Side-chain changes in an antibody Fv against an Asn/Gln amidotransferase domain-containing protein

The surface covered by the binder was a patch of helices and loops, where methionines and a phenylalanine lay among glycines and a few basic residues. It belonged to an Asn/Gln amidotransferase domain-containing protein from Sterolibacteriaceae, and the sequence used may represent a single domain. All structures and effects on binding described here came from computation, and none was measured.

Target sequence: MAYSIDSKVGELLDNAAPRAVIDNLMPELATNPQIGMARGMSLKMIAGFSGGKITKEMLAAVNDELQKL

Starting Fv: VH: QVQLPESGPRLVKPSETLSLTCSVSGESITNDFNQWTWIRQHPGKGLEWIGNIHYSGTTNYSPSLKTRLTISIDTSKNQFYLRLNSATAADTAVYYCARHLIEPEDEEKIISGMDVWGQGTTVTVSS VL: DIVMTQSPLSLPVTPGEPASISCRSSQSLLNLFVMDSLDWYLQKPGQSPQLLIYLASNRASGVPDRFSGSGSGTYFTLKISRVEAEDVGVYYCMQSVQFPFTFGQGTKVEIK

Numbering runs sequentially along each chain. The prefixes H: and L: mark the binder's heavy and light chains, and unprefixed residues belong to the target. Each variant was built on, and compared with, the incumbent, the best design up to that point.

In the starting model, CDR-H3 and CDR-L3 converged on Met37, while CDR-H3 and CDR-L1 shared Met41 and Phe49. H:Asp32 formed a salt bridge with Lys8, H:His54 lay against Arg39, and H:Gln35 hydrogen-bonded to the backbone of Gly36.

H:H100F + H:I102L, both in CDR-H3, ranked higher and became the incumbent. Both original residues had touched Met37. H:Leu102 kept that contact and added Ala38, whereas H:Phe100 had no steady partner. Nearby, H:Phe33 gained Met41 and H:Gln35 lost Met37. Leucine's different branching may have suited this nonpolar spot, but neither change was tested alone.

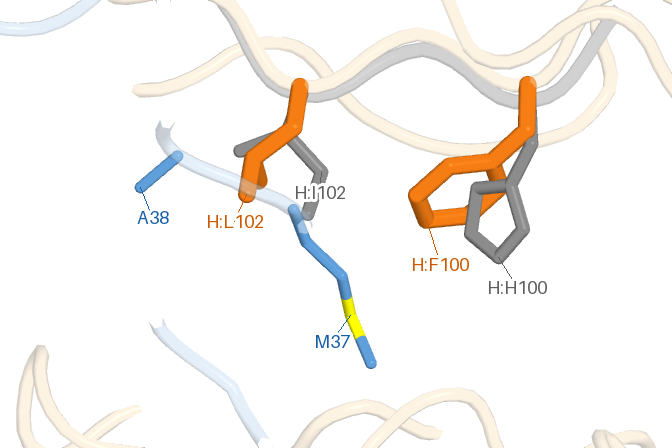
H:I102L and H:H100F beside Met37 and Ala38, with old side chains in gray, new ones in orange and target residues in blue. In every panel, a dashed line is a polar contact in that particular model; only those that persist from model to model count as bonds in the text.

H:P104Y + H:E107W + L:F33R had a strongly negative predicted effect, and the complex could not be modelled reliably. H:Pro104 and L:Phe33 had both rested on Met41 and Phe49, the latter also on Ile46, while H:Glu107 had only grazed Phe49. Added bulk and a charge on this hydrophobic patch were each plausible causes.

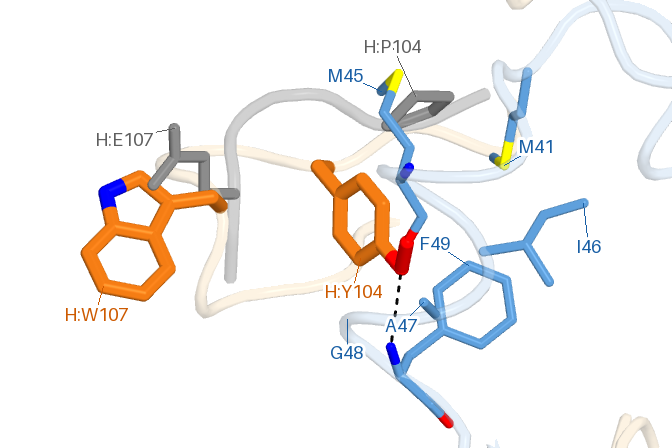
H:P104Y and H:E107W near Met41, Met45, Ile46 and Phe49.

With H:H54Y + H:P104A + H:I110L, the modelled interaction became weaker. In CDR-H2, H:Tyr54 stayed against Arg39 but traded the histidine's hydrogen bond to it for one to the Gly36 backbone, which H:Gln35 ceased to bond. H:Ala104 kept Phe49 but lost Met41, and H:Leu110 touched both. The nonpolar contacts were thus mostly redistributed, leaving the altered hydrogen bonds as a possible cost.

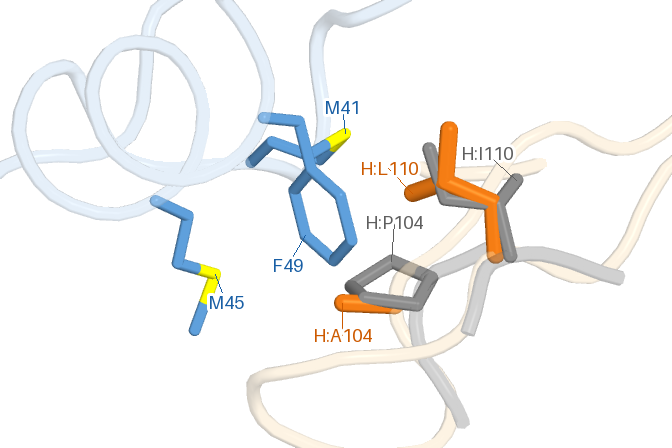
H:P104A and H:I110L beside Met41, Met45 and Phe49.

H:S56Y + H:P104Y ranked far lower and yielded no dependable structure. H:Ser56 had only brushed Arg39. Tyrosine at H:104 had now appeared in both unresolved complexes, suggesting little room beside Met41 and Phe49, although other changes accompanied it each time.

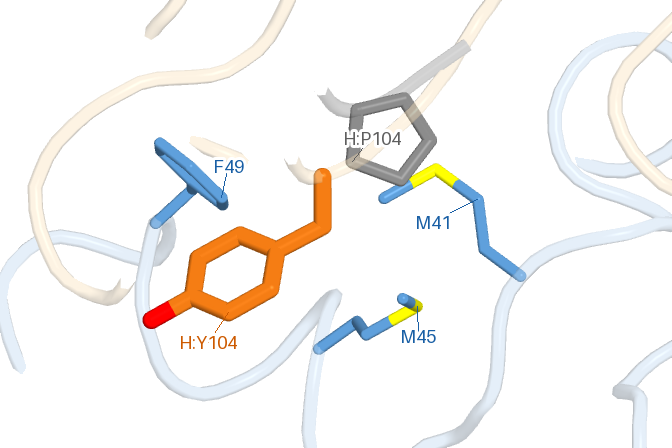
H:P104Y beside Met41, Met45 and Phe49.

The predicted effect of H:H54Y + H:T59A + H:I110L was negative. H:Tyr54 again bonded to Gly36, and the hydrogen bonds of H:His54 and H:Gln35 were lost. Neither residue at H:59 engaged the target steadily, and H:Leu110 simply retained Phe49. H:Leu102 also lost Ala38.

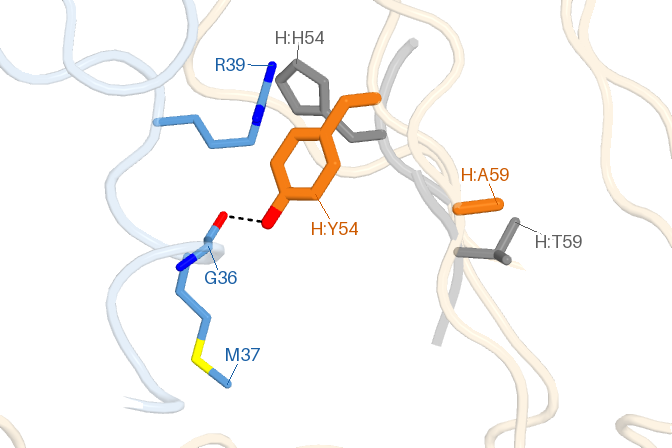
H:H54Y and H:T59A with Gly36, Met37 and Arg39.

H:D32Y + H:I110V + L:F33W ranked much lower, with the binder's placement left uncertain. The changes removed the acid paired with Lys8, shortened a side chain touching Phe49, and enlarged the ring that met Met41, Ile46 and Phe49. Lost charge pairing or crowding could have been responsible.

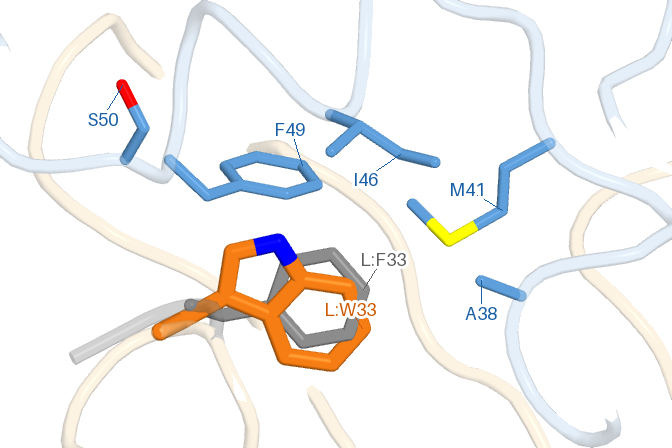
L:F33W among Ala38, Met41, Ile46, Phe49 and Ser50.

H:H54Y alone weakened the modelled interaction. The ring remained against Arg39, but its new hydrogen bond to the Gly36 backbone again replaced those from H:His54 to Arg39 and from H:Gln35 to Gly36. The exchange appeared unfavorable in this background and could have contributed to the earlier losses involving this change.

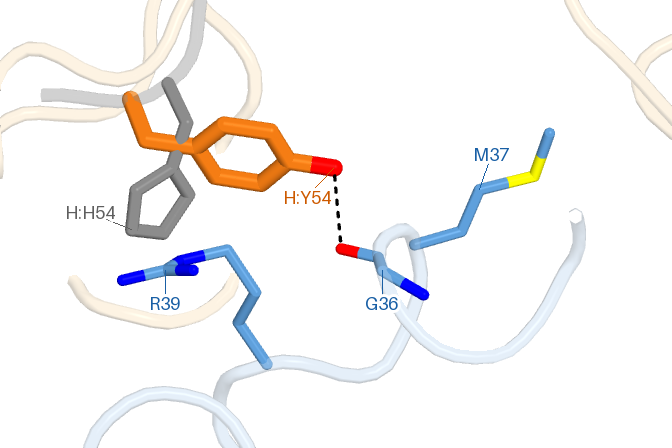
H:H54Y beside Gly36, Met37 and Arg39.

L:F101Y, in CDR-L3, ranked lower. Either ring touched Met37, and H:Phe100 even gained a contact with it, so the contacts did not explain the result. The added hydroxyl may have been poorly accommodated beside the nonpolar methionine.

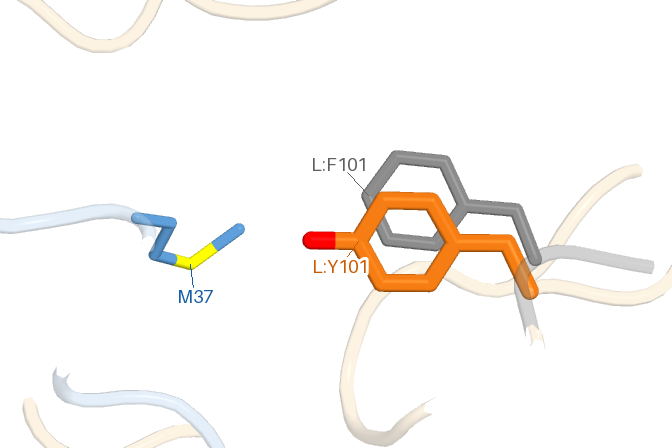
L:F101Y beside Met37.

For H:H54E + H:I110W + L:M35E, the predicted effect was negative. H:Glu54 formed a salt bridge with Arg39, H:Trp110 reached Met41 as well as Phe49, and L:Asn31 gained Gln34. However, L:Glu35 gave up the methionine's contact with Phe49, H:Leu102 lost Ala38, and L:Val97 lost Gln34. An acid was probably a poor neighbor for Phe49, though its share of the loss was not isolated.

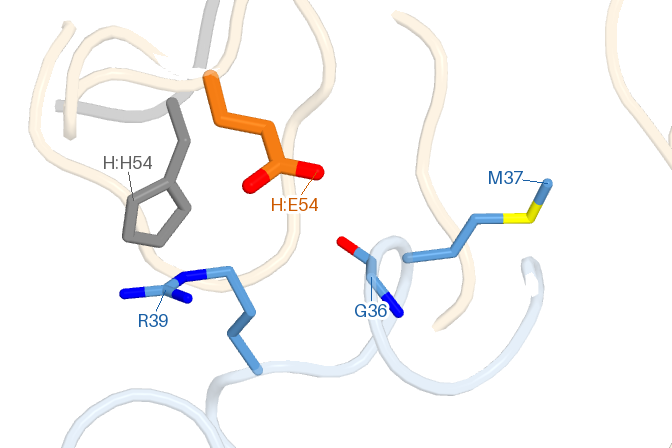
H:H54E with Gly36, Met37 and Arg39.

H:H54Y + H:P104A + L:L32F strengthened the modelled interaction and became the incumbent. In CDR-L1, L:Leu32 had touched only Gln34. L:Phe32 kept the backbone hydrogen bond to that residue, added one to Lys53, and settled among Leu29, Asn32, Ile35, Ile46, Ser50, Lys53 and Ile54. H:Ala104 met Met45 as well as Met41 and Phe49, and L:Asn31 gained Gln34. H:Tyr54 lay against Arg39 without a hydrogen bond, while H:Gln35 lost Gly36 and H:Phe33 lost Met41. Both heavy-chain changes had appeared in a lower-ranked variant, so the ring filling a largely hydrophobic pocket was the likeliest source of the gain, although it was not tested alone.

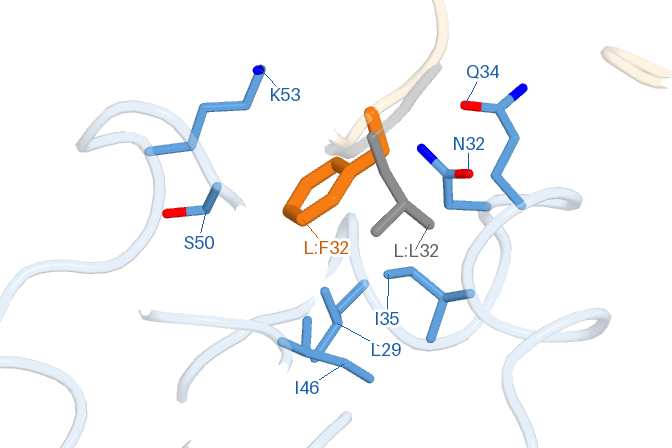
L:L32F among Leu29, Asn32, Gln34, Ile35, Ile46, Ser50 and Lys53.

H:Y54H + L:F32L + L:F33L ranked lower. The hydrogen bonds from H:His54 to Arg39 and from H:Gln35 to Gly36 returned, but L:Leu32 withdrew from the pocket to Gln34. L:Leu33 kept Met41, Ile46 and Phe49 while losing Ala38, and H:Ala104 lost Met41. The restored polar contacts apparently did not make up for the reduced packing.

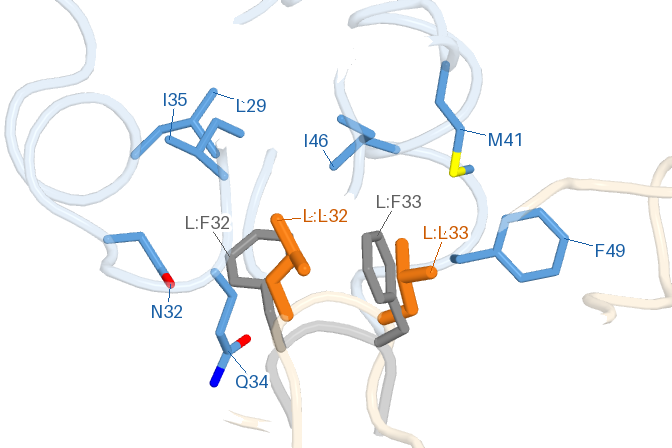
L:F32L and L:F33L with Leu29, Gln34, Ile35, Met41, Ile46 and Phe49.

The modelled interaction was weaker with H:Q35F + H:Y54H + L:F32L. H:Phe35 reached Met37 and Arg39, where glutamine had only skimmed Met37, and H:His54 stayed against Arg39. L:Leu32 touched Asn32, Gln34 and Ile35 but missed the rest of the pocket, and L:Val97 lost its backbone hydrogen bond to Gln34. This again fitted a preference for phenylalanine at L:32.

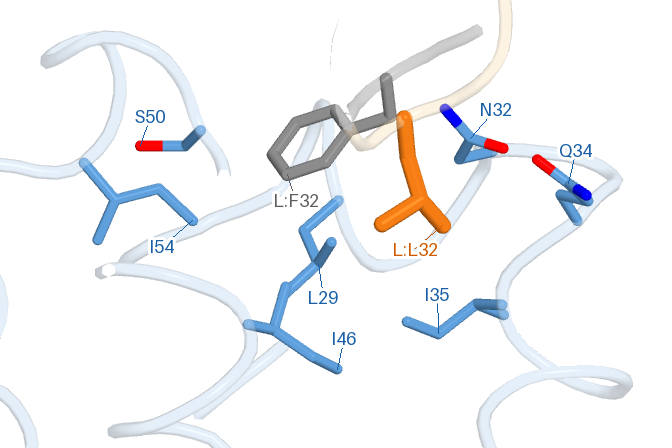
L:F32L with Leu29, Asn32, Gln34, Ile35, Ile46, Ser50 and Ile54.

H:L102Y + L:F101L had a negative predicted effect. H:Tyr102 touched Met37 and Ala38, as leucine had, while L:Leu101 nearly lost Met37. H:Tyr54 gained a hydrogen bond to Gly36 and H:Ile110 gained Met41. Removing a ring from Met37 may have been the cost, since aromatic faces suit methionine's polarizable sulfur.

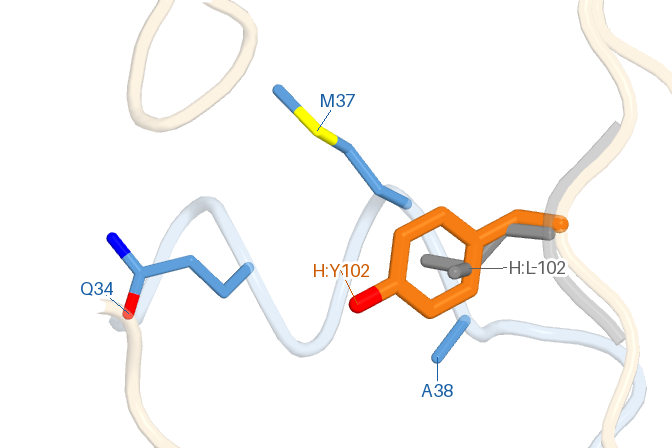
H:L102Y beside Gln34, Met37 and Ala38.

H:Q35D, in CDR-H1, ranked higher and was carried forward. The glutamine had by then kept only a marginal contact with Met37, and aspartate made no steady contact at all. H:Leu102 gained Gln34. The shorter side chain may have let its neighbors settle, or its charge may have complemented Arg39 at a distance, but the contacts established neither explanation.

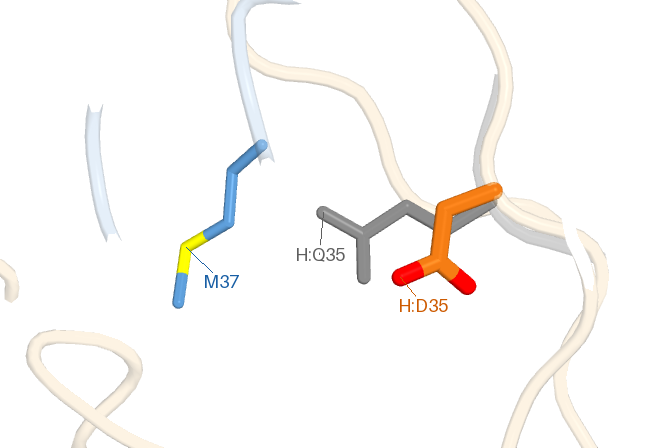
H:Q35D near Met37.

H:E103F made the modelled interaction much weaker. In CDR-H3, H:Glu103 had lain against Gly40 and hydrogen-bonded to the Met41 backbone. Phenylalanine could not accept that bond and met Met45 and Phe49 instead, while H:Ala104 lost Met41 and Met45, and H:Glu107 lost Met45. New contacts elsewhere with Gly40 and Gln34 did not compensate. The glutamate seemed to anchor the loop.

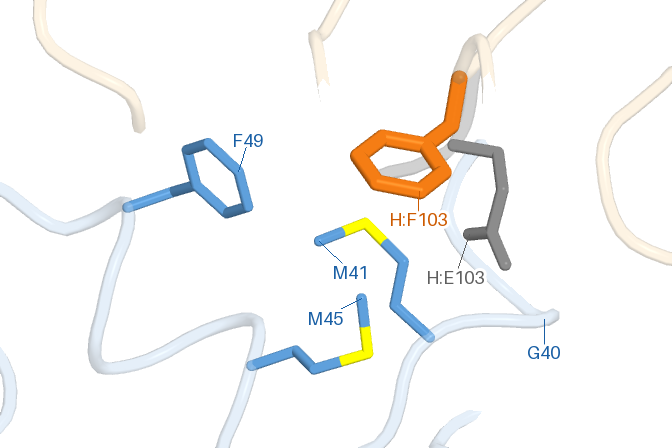
H:E103F with Gly40, Met41, Met45 and Phe49.

The predicted effect of H:E108P + L:N31F was strongly negative, and no credible arrangement of the complex emerged. H:Glu108 had lain at the fringe of Phe49, and L:Asn31 against Gln34. Proline could have distorted CDR-H3, or the new ring could have crowded CDR-L1 next to L:Phe32.

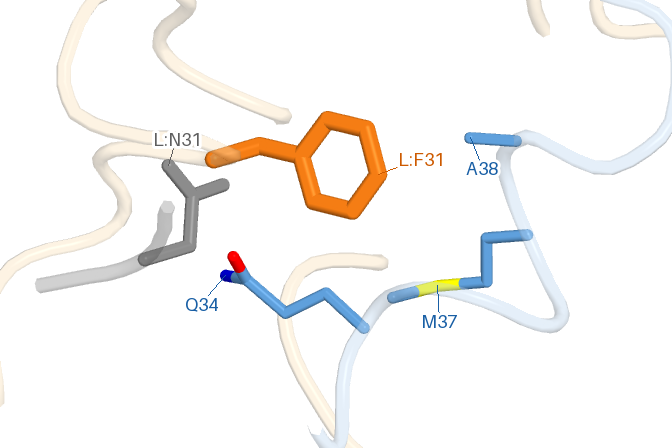
L:N31F near Gln34, Met37 and Ala38.

H:Y54L ranked lower. Leucine scarcely reached Arg39, although L:Phe33 gained Gln34. A flat ring probably offered a better surface for the arginine's planar guanidinium group than a branched aliphatic chain did.

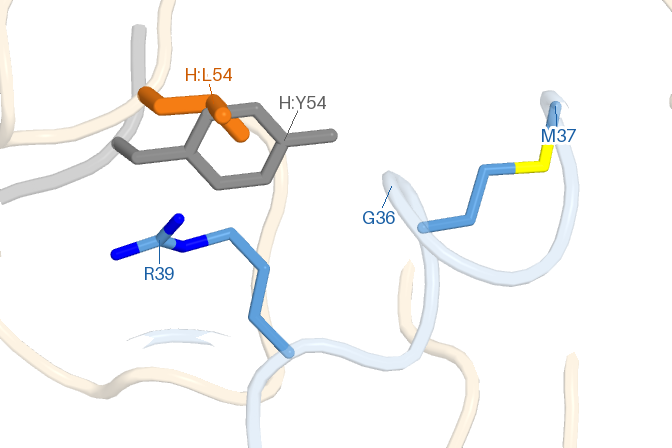
H:Y54L beside Gly36, Met37 and Arg39.

H:Y54F + H:I110D + L:F32I ranked far lower and left the binding mode unresolved. The changes removed a hydroxyl near Arg39, replaced a nonpolar contact on Phe49 with a charge, and took the ring out of the pocket around Ile35 and Ile46. The latter two seemed the more disruptive, but could not be separated.

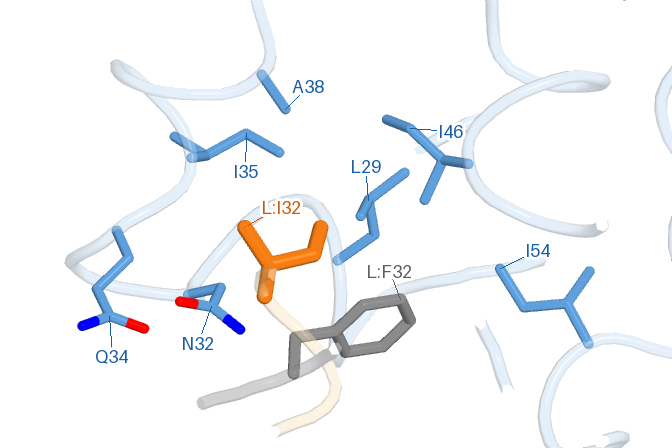
L:F32I with Leu29, Asn32, Gln34, Ile35, Ile46 and Ile54.

The best design overall carried H:Q35D + H:H54Y + H:H100F + H:I102L + H:P104A + L:L32F. It ranked far higher than the starting Fv, and its interface was predicted with moderate confidence.

Final Fv: VH: QVQLPESGPRLVKPSETLSLTCSVSGESITNDFNDWTWIRQHPGKGLEWIGNIYYSGTTNYSPSLKTRLTISIDTSKNQFYLRLNSATAADTAVYYCARFLLEAEDEEKIISGMDVWGQGTTVTVSS VL: DIVMTQSPLSLPVTPGEPASISCRSSQSLLNFFVMDSLDWYLQKPGQSPQLLIYLASNRASGVPDRFSGSGSGTYFTLKISRVEAEDVGVYYCMQSVQFPFTFGQGTKVEIK

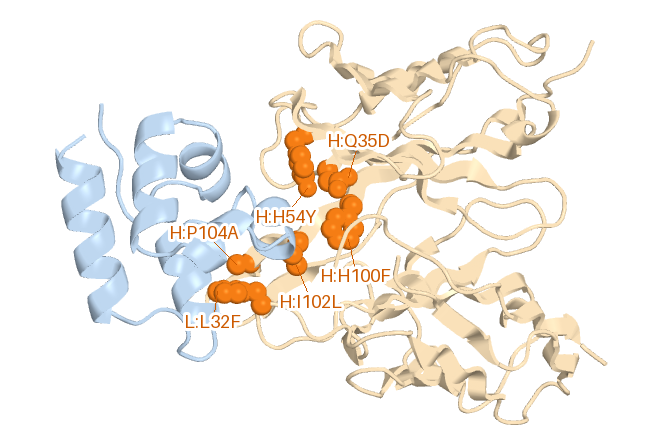
The whole final complex, with the target in pale blue, the binder in pale orange and side chains that differ from the start as orange spheres.

The predictions favored a hydrophobic center held by a few polar anchors. Phenylalanine at L:32 filled the pocket lined by Leu29, Ile35, Ile46 and Ile54. Met37 was best surrounded by H:Phe100, H:Leu102, L:Phe99 and L:Phe101, and the patch around Met41 and Phe49 by L:Phe33, H:Ile110 and a small residue at H:104. At the edges, the favored designs kept H:Glu103 bonded to the Met41 backbone, H:Asp32 paired with Lys8, and a ring at H:54 against Arg39. Histidine there outranked tyrosine in the only direct comparison, and aspartate outranked glutamine at H:35 once the latter's hydrogen bond was gone.

Single changes argued against phenylalanine at H:103, tyrosine at L:101 and leucine at H:54. Combined changes argued, less certainly, against tyrosine at H:104, aliphatic residues at L:32, and new charges facing Phe49 from L:33, L:35 or H:110.